Interviewer: An isoleucine, flanked by an aspartate and a histidine, marks the site on our target, a SUKH-3 domain-containing protein from Streptomyces.

The target sequence is: MDISPEAQQILSASGWTPESFDEKLAEELVGQLHKAQRRRREAATHAFPEAIRALATYGGIAVPARGPGDTAYRDGFTLTPVDGLTSETALQELRQLTVDEEYFFPIGAIPDIHGKLLISDHGKVVMYGPNGYFLVGNSMNEALNNLIAGVEPGEFF

The starting minibinder, 70 residues long, is: SDEEAEELLALFDRAIALARERGEEDQLEFFTYLRDLFLRRYEESDDPAAEARGSWFQRVFLKRFLERVA

Predicted starting complex, target first:
């Protein structure tokens, strides 16, 4: 799925371009997450290819809240793994709830609603919140389109 | 609309009361925070009806909690 015109406009205002791909930044962001996990005495989450590609393309972006959208509020979000720091127990729960036992990697957050954003090794983007899990998109691009337009997430399970 | 906002606030009030009754302090704090956030956004909004319609995450969080404690 392609990035929508609206999402491209919002992302470009944050310094992103269609050619953005920064592997060094992705490695730095993963390192920050692993450092935080070590401080919590938890295992380092494996940075599979889907996570690396998402972070190399979109890592470090922050989009402010922009009010009501198409079907949901356009909450602000960040794409910084440490902001989505998720306990080892929660990551295991997410894996066990998927049909294919997909692995998840933290990629960001929706701070105002205490949401964590994670990507799976199948490329799905999920929001993990205090009261459940939600499918934001079946790909990173779809998820960004939905978050930026303010489209209600789908049912994950 | 004002009806959608009233419905959401009623869900908040019910969830807060149940969280307090059951001693779920984390949920009590969370829903109190979300209620205050909604009220600030609603009262400050140029389009309060759109604000009430757009509080999707809040509604789902409330409904899932209420279903769990039912």
């Amino acid at each position: 799925m392609d990035i929508s015109p609206e999402a491209q406009q919002i992302l470009s205002a944050s310094g992103w371009t269609p050619e953005s791909f920064d592997e060094k930044l992705a490695e730095e962001l993963v390192g920050q997450l692993h450092k935080a996990q070590r401080r919590r005495r938890e295992a380092a989450t494996h940075a599979f290819p889907e996570a690396i590609r998402a972070l190399a393309t979109y890592g470090g972006i922050a989009v402010p809240a922009r009010g009501p959208g198409d079907t949901a509020y356009r909450d602000g979000f960040t794409l910084t793994p440490v902001d989505g720091l998720t306990s080892e127990t929660a990551l295991q729960e997410l894996r066990q709830l998927t049909v294919d036992e997909e692995y998840f990697f933290p990629i960001g957050a929706i701070p105002d609603i205490h949401g964590k954003l994670l990507i799976s090794d199948h490329g799905k983007v999920v929001m993990y919140g205090p009261n459940g899990y939600f499918l934001v998109g079946n790909s990173m691009n779809e998820a960004l389109n939905n978050l930026i337009a303010g489209v209600e997430p789908g049912e994950f399970f | 609309s004002d009806e959608e906002a009233e419905e959401l606030l009623a869900l908040f009030d019910r969830a807060i009361a149940l969280a307090r009754e059951r001693g779920e302090e984390d949920q009590l704090e969370f829903f109190t925070y979300l209620r205050d956030l909604f009220l600030r956004r609603y009262e400050e909004s140029d389009d309060p009806a759109a604000e009430a319609r757009g509080s999707w995450f809040q509604r789902v969080f409330l409904k899932r909690f209420l279903e769990r404690v039912a």

How do they meet?

Designer: Mainly through the binder's helices 2 and 4, which both reach that isoleucine, the target's I113. All the structures and binding effects here come from structure prediction, with no laboratory measurement behind them.

Interviewer: The first candidate edits the binder with L37V, Q58M and F61L. L37 rests on the target's D112, Q58 grazes its I113, and F61 lies against its I113, M127, N131 and F134. What happens?

Designer: Predicted affinity holds steady, so the starting design remains the current lead. V37 only grazes D112, M58 makes no lasting contact, and L61 keeps N131 and F134. The full reach of F61 seems dispensable.

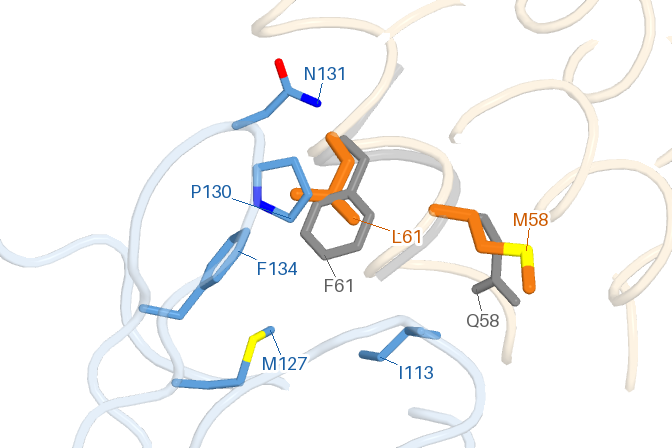
F61L and Q58M near the target's I113, N131 and F134, with old side chains gray, new ones orange and target residues blue. Here and below, any dashes link polar atoms that lie close in one sampled model; only those that persist from model to model count as bonds in the text.

Interviewer: What about G54A, F61Y and F65L? G54 forms a backbone hydrogen bond with the target's Y73, F61 covers the patch around its M127, and F65 brushes its N131.

Designer: Predicted affinity decreases, and no reliable binding arrangement emerges. Glycine may permit a loop shape that alanine resists, but the edits are not separated.

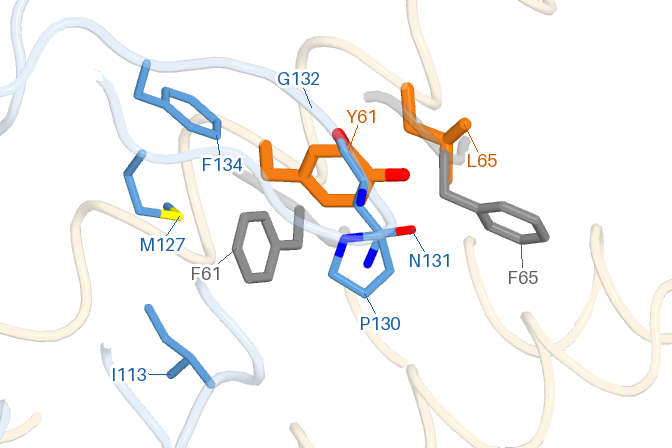
F61Y and F65L beside the target's M127, N131 and F134.

Interviewer: Next come W56R and R64N. W56 lies on the target's F134, E152 and P153, hydrogen bonding to E152. R64 touches F134 and bonds to the target's Y133 backbone.

Designer: There is a large decrease in predicted affinity, and the binder's placement is uncertain. Changing two neighbours of F134 together may remove too much support in this design.

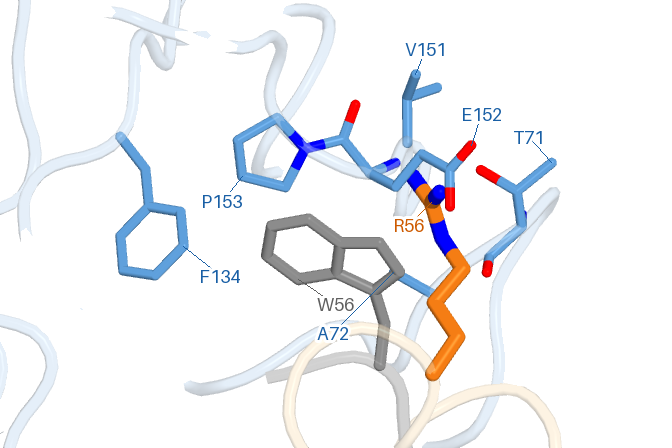
W56R laid onto the earlier pose, near the target's F134, E152 and P153.

Interviewer: And F57P with F65Y? F57 sits against the target's I113, M127 and P153, while F65 just reaches its N131.

Designer: Predicted affinity decreases sharply, with no dependable complex to inspect. Proline removes the aromatic ring and lacks a backbone amide hydrogen, so it could disturb both the packing and helix 4.

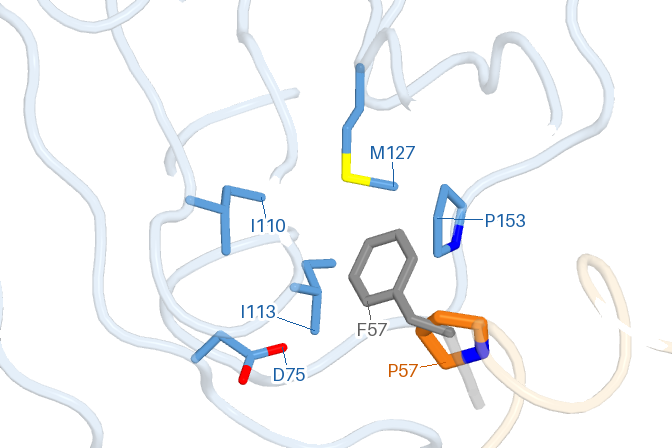
F57P near the target's I113, M127 and P153.

Interviewer: Take F57Y and F61Q, which replace two rings that both touch the target's I113 and M127.

Designer: Predicted affinity increases, and this becomes the current lead. Y57 lies against the target's I113, M127 and F134 and hydrogen bonds to the I113 backbone. Q61 bonds to both the backbone and side chain of the target's N131. The pair probably helps by satisfying polar groups around the hydrophobic patch while keeping a ring on it.

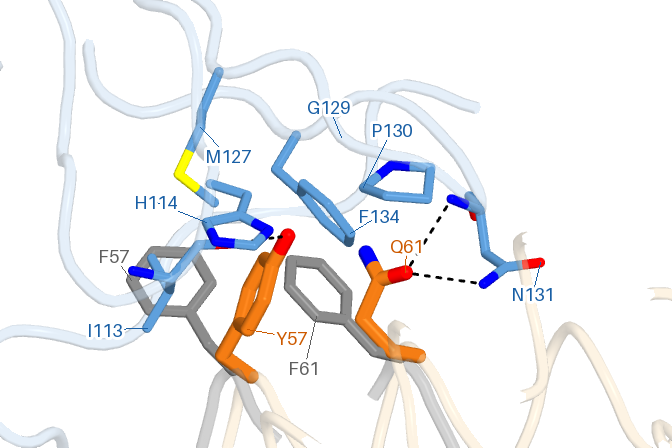
F57Y and F61Q with the target's I113, M127, N131 and F134.

Interviewer: From there, consider R53Q and W56R. R53 skims the target's T71, and W56 now spans its A72, M127, F134, E152 and P153.

Designer: The pair brings a steep decrease in predicted affinity and leaves the docking unresolved. Losing tryptophan's broad surface with nothing to compensate is a plausible cause.

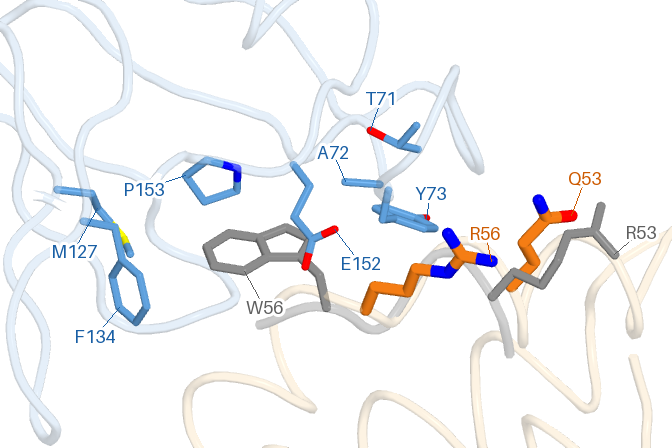
W56R and R53Q near the target's T71, F134 and E152.

Interviewer: How do R64N and A70Q fare? R64 touches the target's N131 and F134 and bonds to its N131 and Y133 backbones. A70 has no stable partner.

Designer: They increase predicted affinity, and both join the current lead. N64 keeps only the packing and backbone bond with N131, while Q70 stays free. The contacts don't explain the gain.

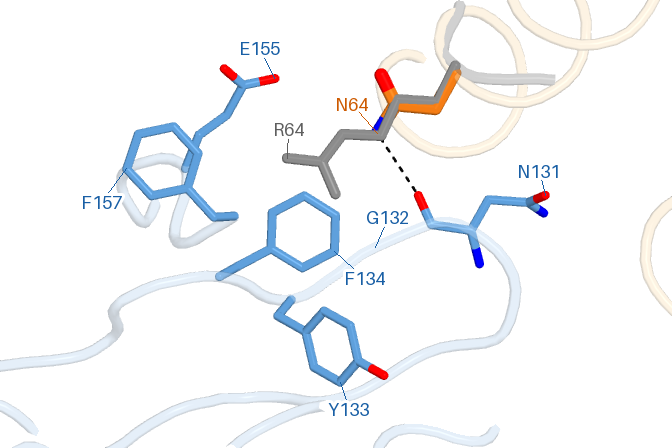
R64N beside the target's N131, Y133 and F134.

Interviewer: Suppose R53Q and W56R go onto this lead, where R53 still skims the target's T71 and W56 covers the same patch around its F134.

Designer: Predicted affinity decreases greatly. Q53 has no lasting contact, and R56 hydrogen bonds with the target's E152 and P153 but leaves its A72, M127 and F134. Elsewhere, the binder's R41 loses its salt bridge to the target's D112, and helix 3 loses packing on the target's P68 and Y73. Apparently nothing here offsets those losses.

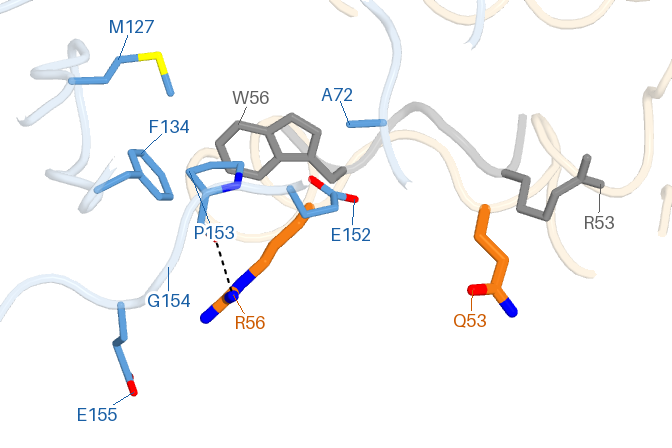
W56R and R53Q with the target's F134, E152 and P153.

Interviewer: What if R53Q, at that light contact with the target's T71, is paired with S45A, a loop position off the interface?

Designer: A decrease in predicted affinity follows. Neither new residue engages the target, and the binder's E51 and G54 lose their contacts with the target's Y73. The edits may act indirectly through loop shape.

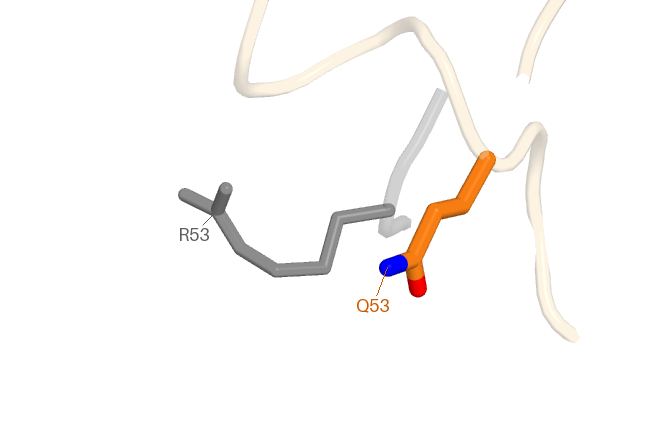
R53Q with the old binder laid onto the new pose and no target residue close enough to draw.

Interviewer: Another candidate has F31N, R41I and Y57E. F31 brushes the target's N131, R41 rests on its Y73 and pairs with its D75 and D112, and Y57 holds its I113 and M127.

Designer: Predicted affinity decreases heavily, with no trustworthy placement. Removing a positive charge and adding a negative one probably suits this acidic site poorly, and glutamate cannot replace a ring on a hydrophobic patch.

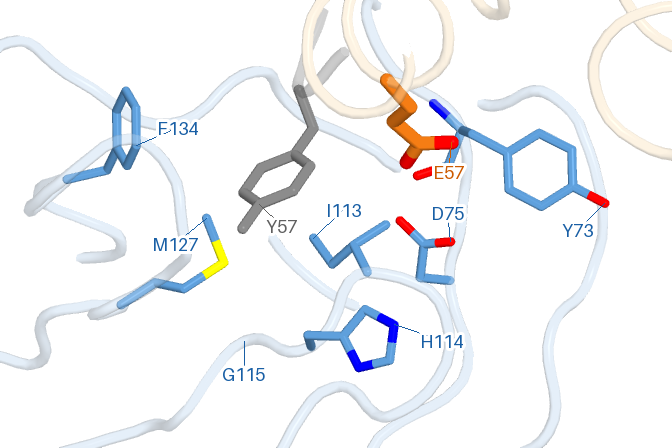
Y57E near the target's D75, I113 and M127.

Interviewer: And F30E, Y33F and R53K? F30 leans on the target's H114 and P130. Y33 touches the target's D112 and H114, bonding to the D112 backbone, and R53 skims its T71.

Designer: Together they cause a large decrease in predicted affinity, and the complex is ill defined. F30E swaps a packing ring for a charge near an acidic loop, which may matter, though its share is not isolated.

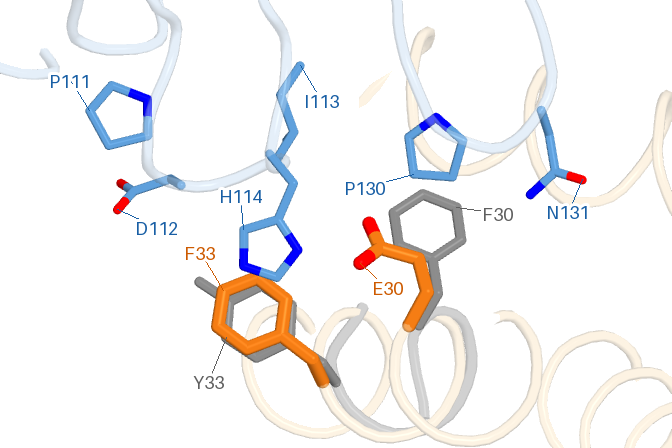
F30E and Y33F beside the target's D112, H114 and P130.

Interviewer: What do Y33A and Y57F do? Both tyrosines bond to the target's backbone, Y33 at D112 and Y57 at I113.

Designer: They decrease predicted affinity. A33 scarcely reaches the target's H114. F57 covers the target's I113, M127 and F134 but has no hydroxyl for the backbone bond. Lost hydrogen bonds and thinner packing at position 33 could both contribute.

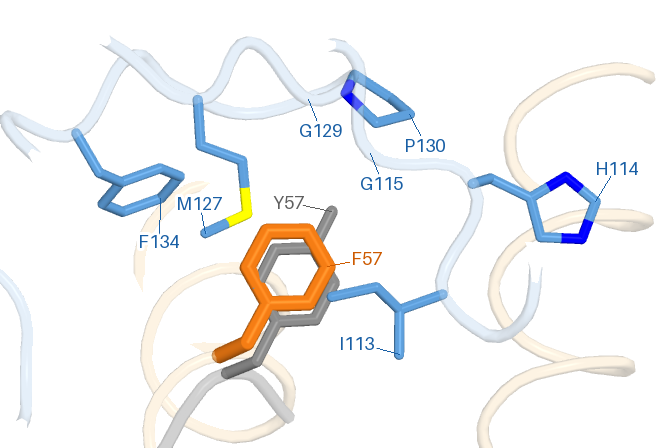
Y57F among the target's I113, M127 and F134.

Interviewer: Now Y57F comes with R41A. Y57 bonds to the target's I113, and R41 contacts its Y73, D75 and D112.

Designer: The decrease in predicted affinity is large, and no convincing arrangement appears. Since the previous candidate shares Y57F and suffers less, alanine seems costlier at 41 than at 33, probably because it removes the salt bridges.

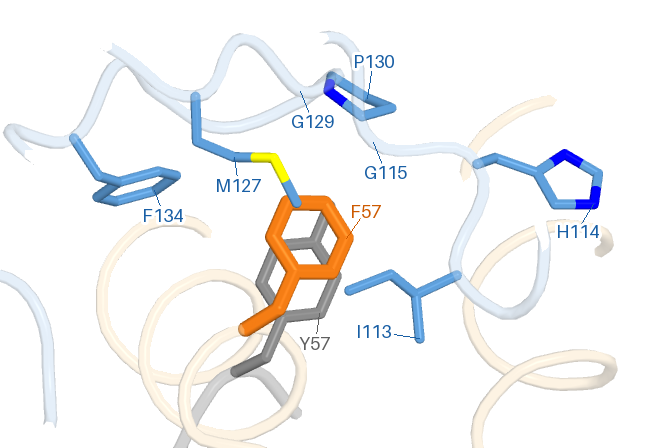
Y57F near the target's I113, H114 and M127.

Interviewer: Consider F30L, W56Y and N64S. F30 meets the target's H114 and P130, W56 the patch around its F134, and N64 its N131.

Designer: Predicted affinity decreases steeply, leaving the binding geometry in doubt. Each edit keeps a similar chemistry in a smaller side chain, so several losses of reach may add up.

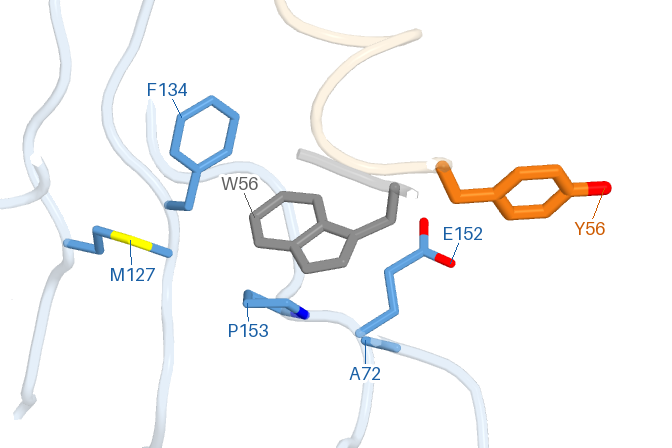
W56Y laid onto the earlier pose, near the target's M127, F134 and P153.

Interviewer: How about W56K, N64Q and F65L? W56 covers that same patch, N64 bonds to the target's N131 backbone, and F65 brushes N131.

Designer: This candidate shows a large decrease in predicted affinity and cannot be placed reliably. Lysine lacks tryptophan's flat surface, and glutamine may position its amide differently, but either explanation is tentative.

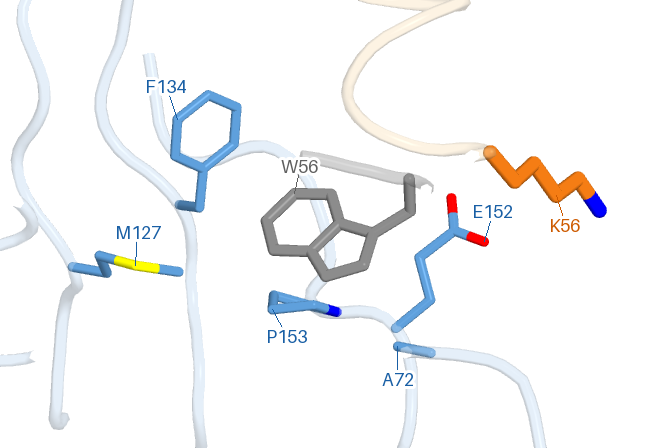
W56K laid onto the earlier pose, near the target's F134, E152 and P153.

Interviewer: Then there are Y33Q, G54R and K63L. Y33 bonds to the target's D112 backbone, G54 to its Y73 backbone, and K63 forms a salt bridge with its E155.

Designer: Predicted affinity decreases sharply, without a credible docked structure. Leucine cannot keep the salt bridge, and arginine may strain the glycine loop. Both candidates replacing G54 lose ground, though neither changes it alone.

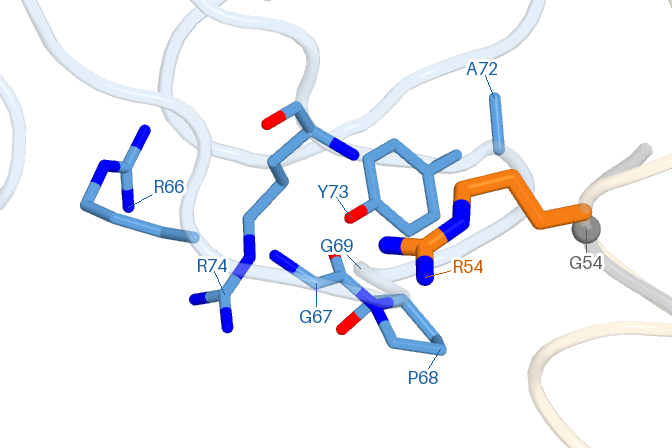
G54R laid onto the earlier pose, near the target's P68, A72 and Y73.

Interviewer: What of Y33S, W56R and K63R? Y33 touches the target's D112 and H114, W56 spans the patch around its F134, and K63 pairs with its E155.

Designer: Predicted affinity increases, and all three enter the current lead. S33 hydrogen bonds to H114, and R63 keeps the E155 salt bridge. R56 bonds through its own backbone to the target's E152 and also bonds to the target's P153 backbone. The binder's Y57 and Q61 gain packing on the target's G129, and its V60 on E155.

Interviewer: Why does W56R fare differently here?

Designer: Its own contacts don't say, since they match those seen when it accompanies R53Q on the same lead, as do the losses at R41 and helix 3. The partner edits differ. Perhaps S33 and R63 let helix 4 settle closer, but the credit belongs to the combination.

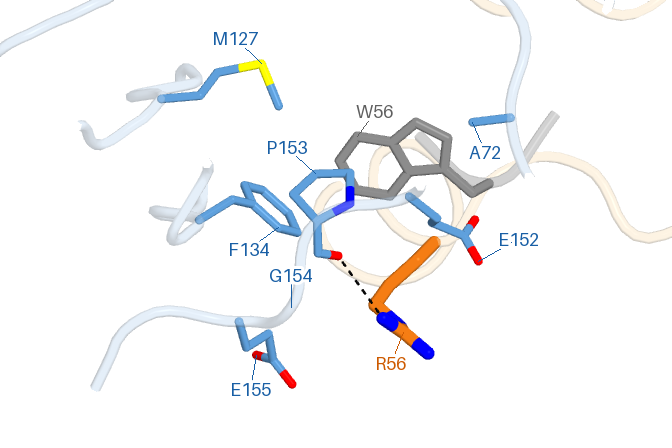
W56R with the target's E152, P153 and E155.

Interviewer: On that design, what follows from D46G and R53Q? Neither loop residue has a steady hold on the target.

Designer: Predicted affinity is essentially unchanged, so the current lead stays. G46 remains free, while Q53 touches the target's P68 and bonds to its G69 backbone. The binder's R41 also regains its bridge to the target's D112. Added contacts need not mean a better prediction.

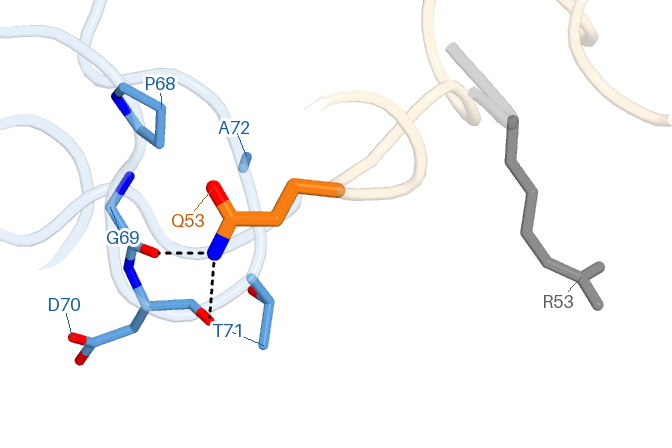
R53Q with the old binder laid onto the new pose, near the target's P68 and G69.

Interviewer: And E43R with R53Q? E43, on helix 2, also lacks a lasting target contact.

Designer: Predicted affinity stays level, and neither edit is kept. Neither new side chain engages the target, which probably explains why even a charge reversal matters so little.

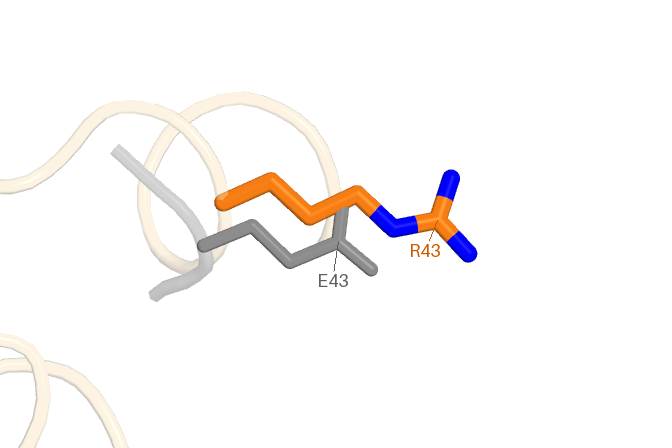
E43R, with no target residue near enough to draw.

Interviewer: Which design is best overall?

Designer: The one carrying Y33S, W56R, F57Y, F61Q, K63R, R64N and A70Q. Its predicted affinity is far above the start's, and its interface is modelled with confidence.

Its sequence is: SDEEAEELLALFDRAIALARERGEEDQLEFFTSLRDLFLRRYEESDDPAAEARGSRYQRVQLRNFLERVQ

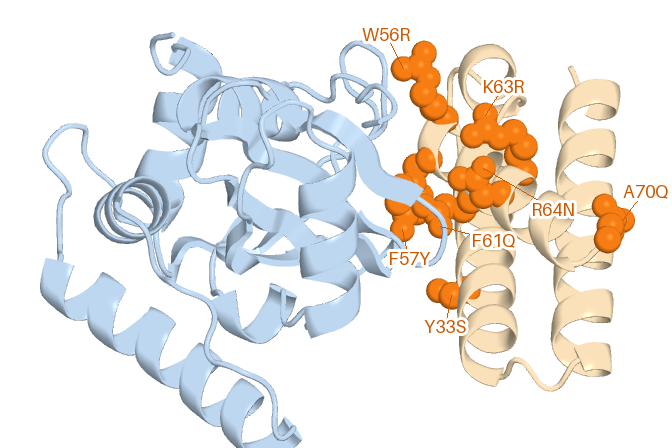
The final complex, with the target pale blue, the binder pale orange and side chains that differ from the start as orange spheres.

Interviewer: So what does this target want from a binder?

Designer: The predictions favor an aromatic centre surrounded by polar contacts. On the binder's helix 4, that means tyrosine at 57, covering the target's I113, M127 and F134 and bonding to the I113 backbone, with a small hydrophobic V60 alongside. Amides at 61 and 64 suit the target's N131, and a positive charge at 63 suits its E155.

On helix 2, they favor arginine at 41 for the target's Y73 and D75, a ring at 30 for its H114 and P130, and a hydroxyl at 33 for its D112 backbone or H114. The binder's Q27 bonds to N131 and its L34 rests on I113, though neither is varied.

The predictions argue against proline or glutamate at 57, glutamate at 30, and removing the binder's R41 or G54, although all that evidence comes from combined edits. Position 56 depends on its company: arginine is favored alongside S33 and R63, and otherwise tryptophan is the safer choice.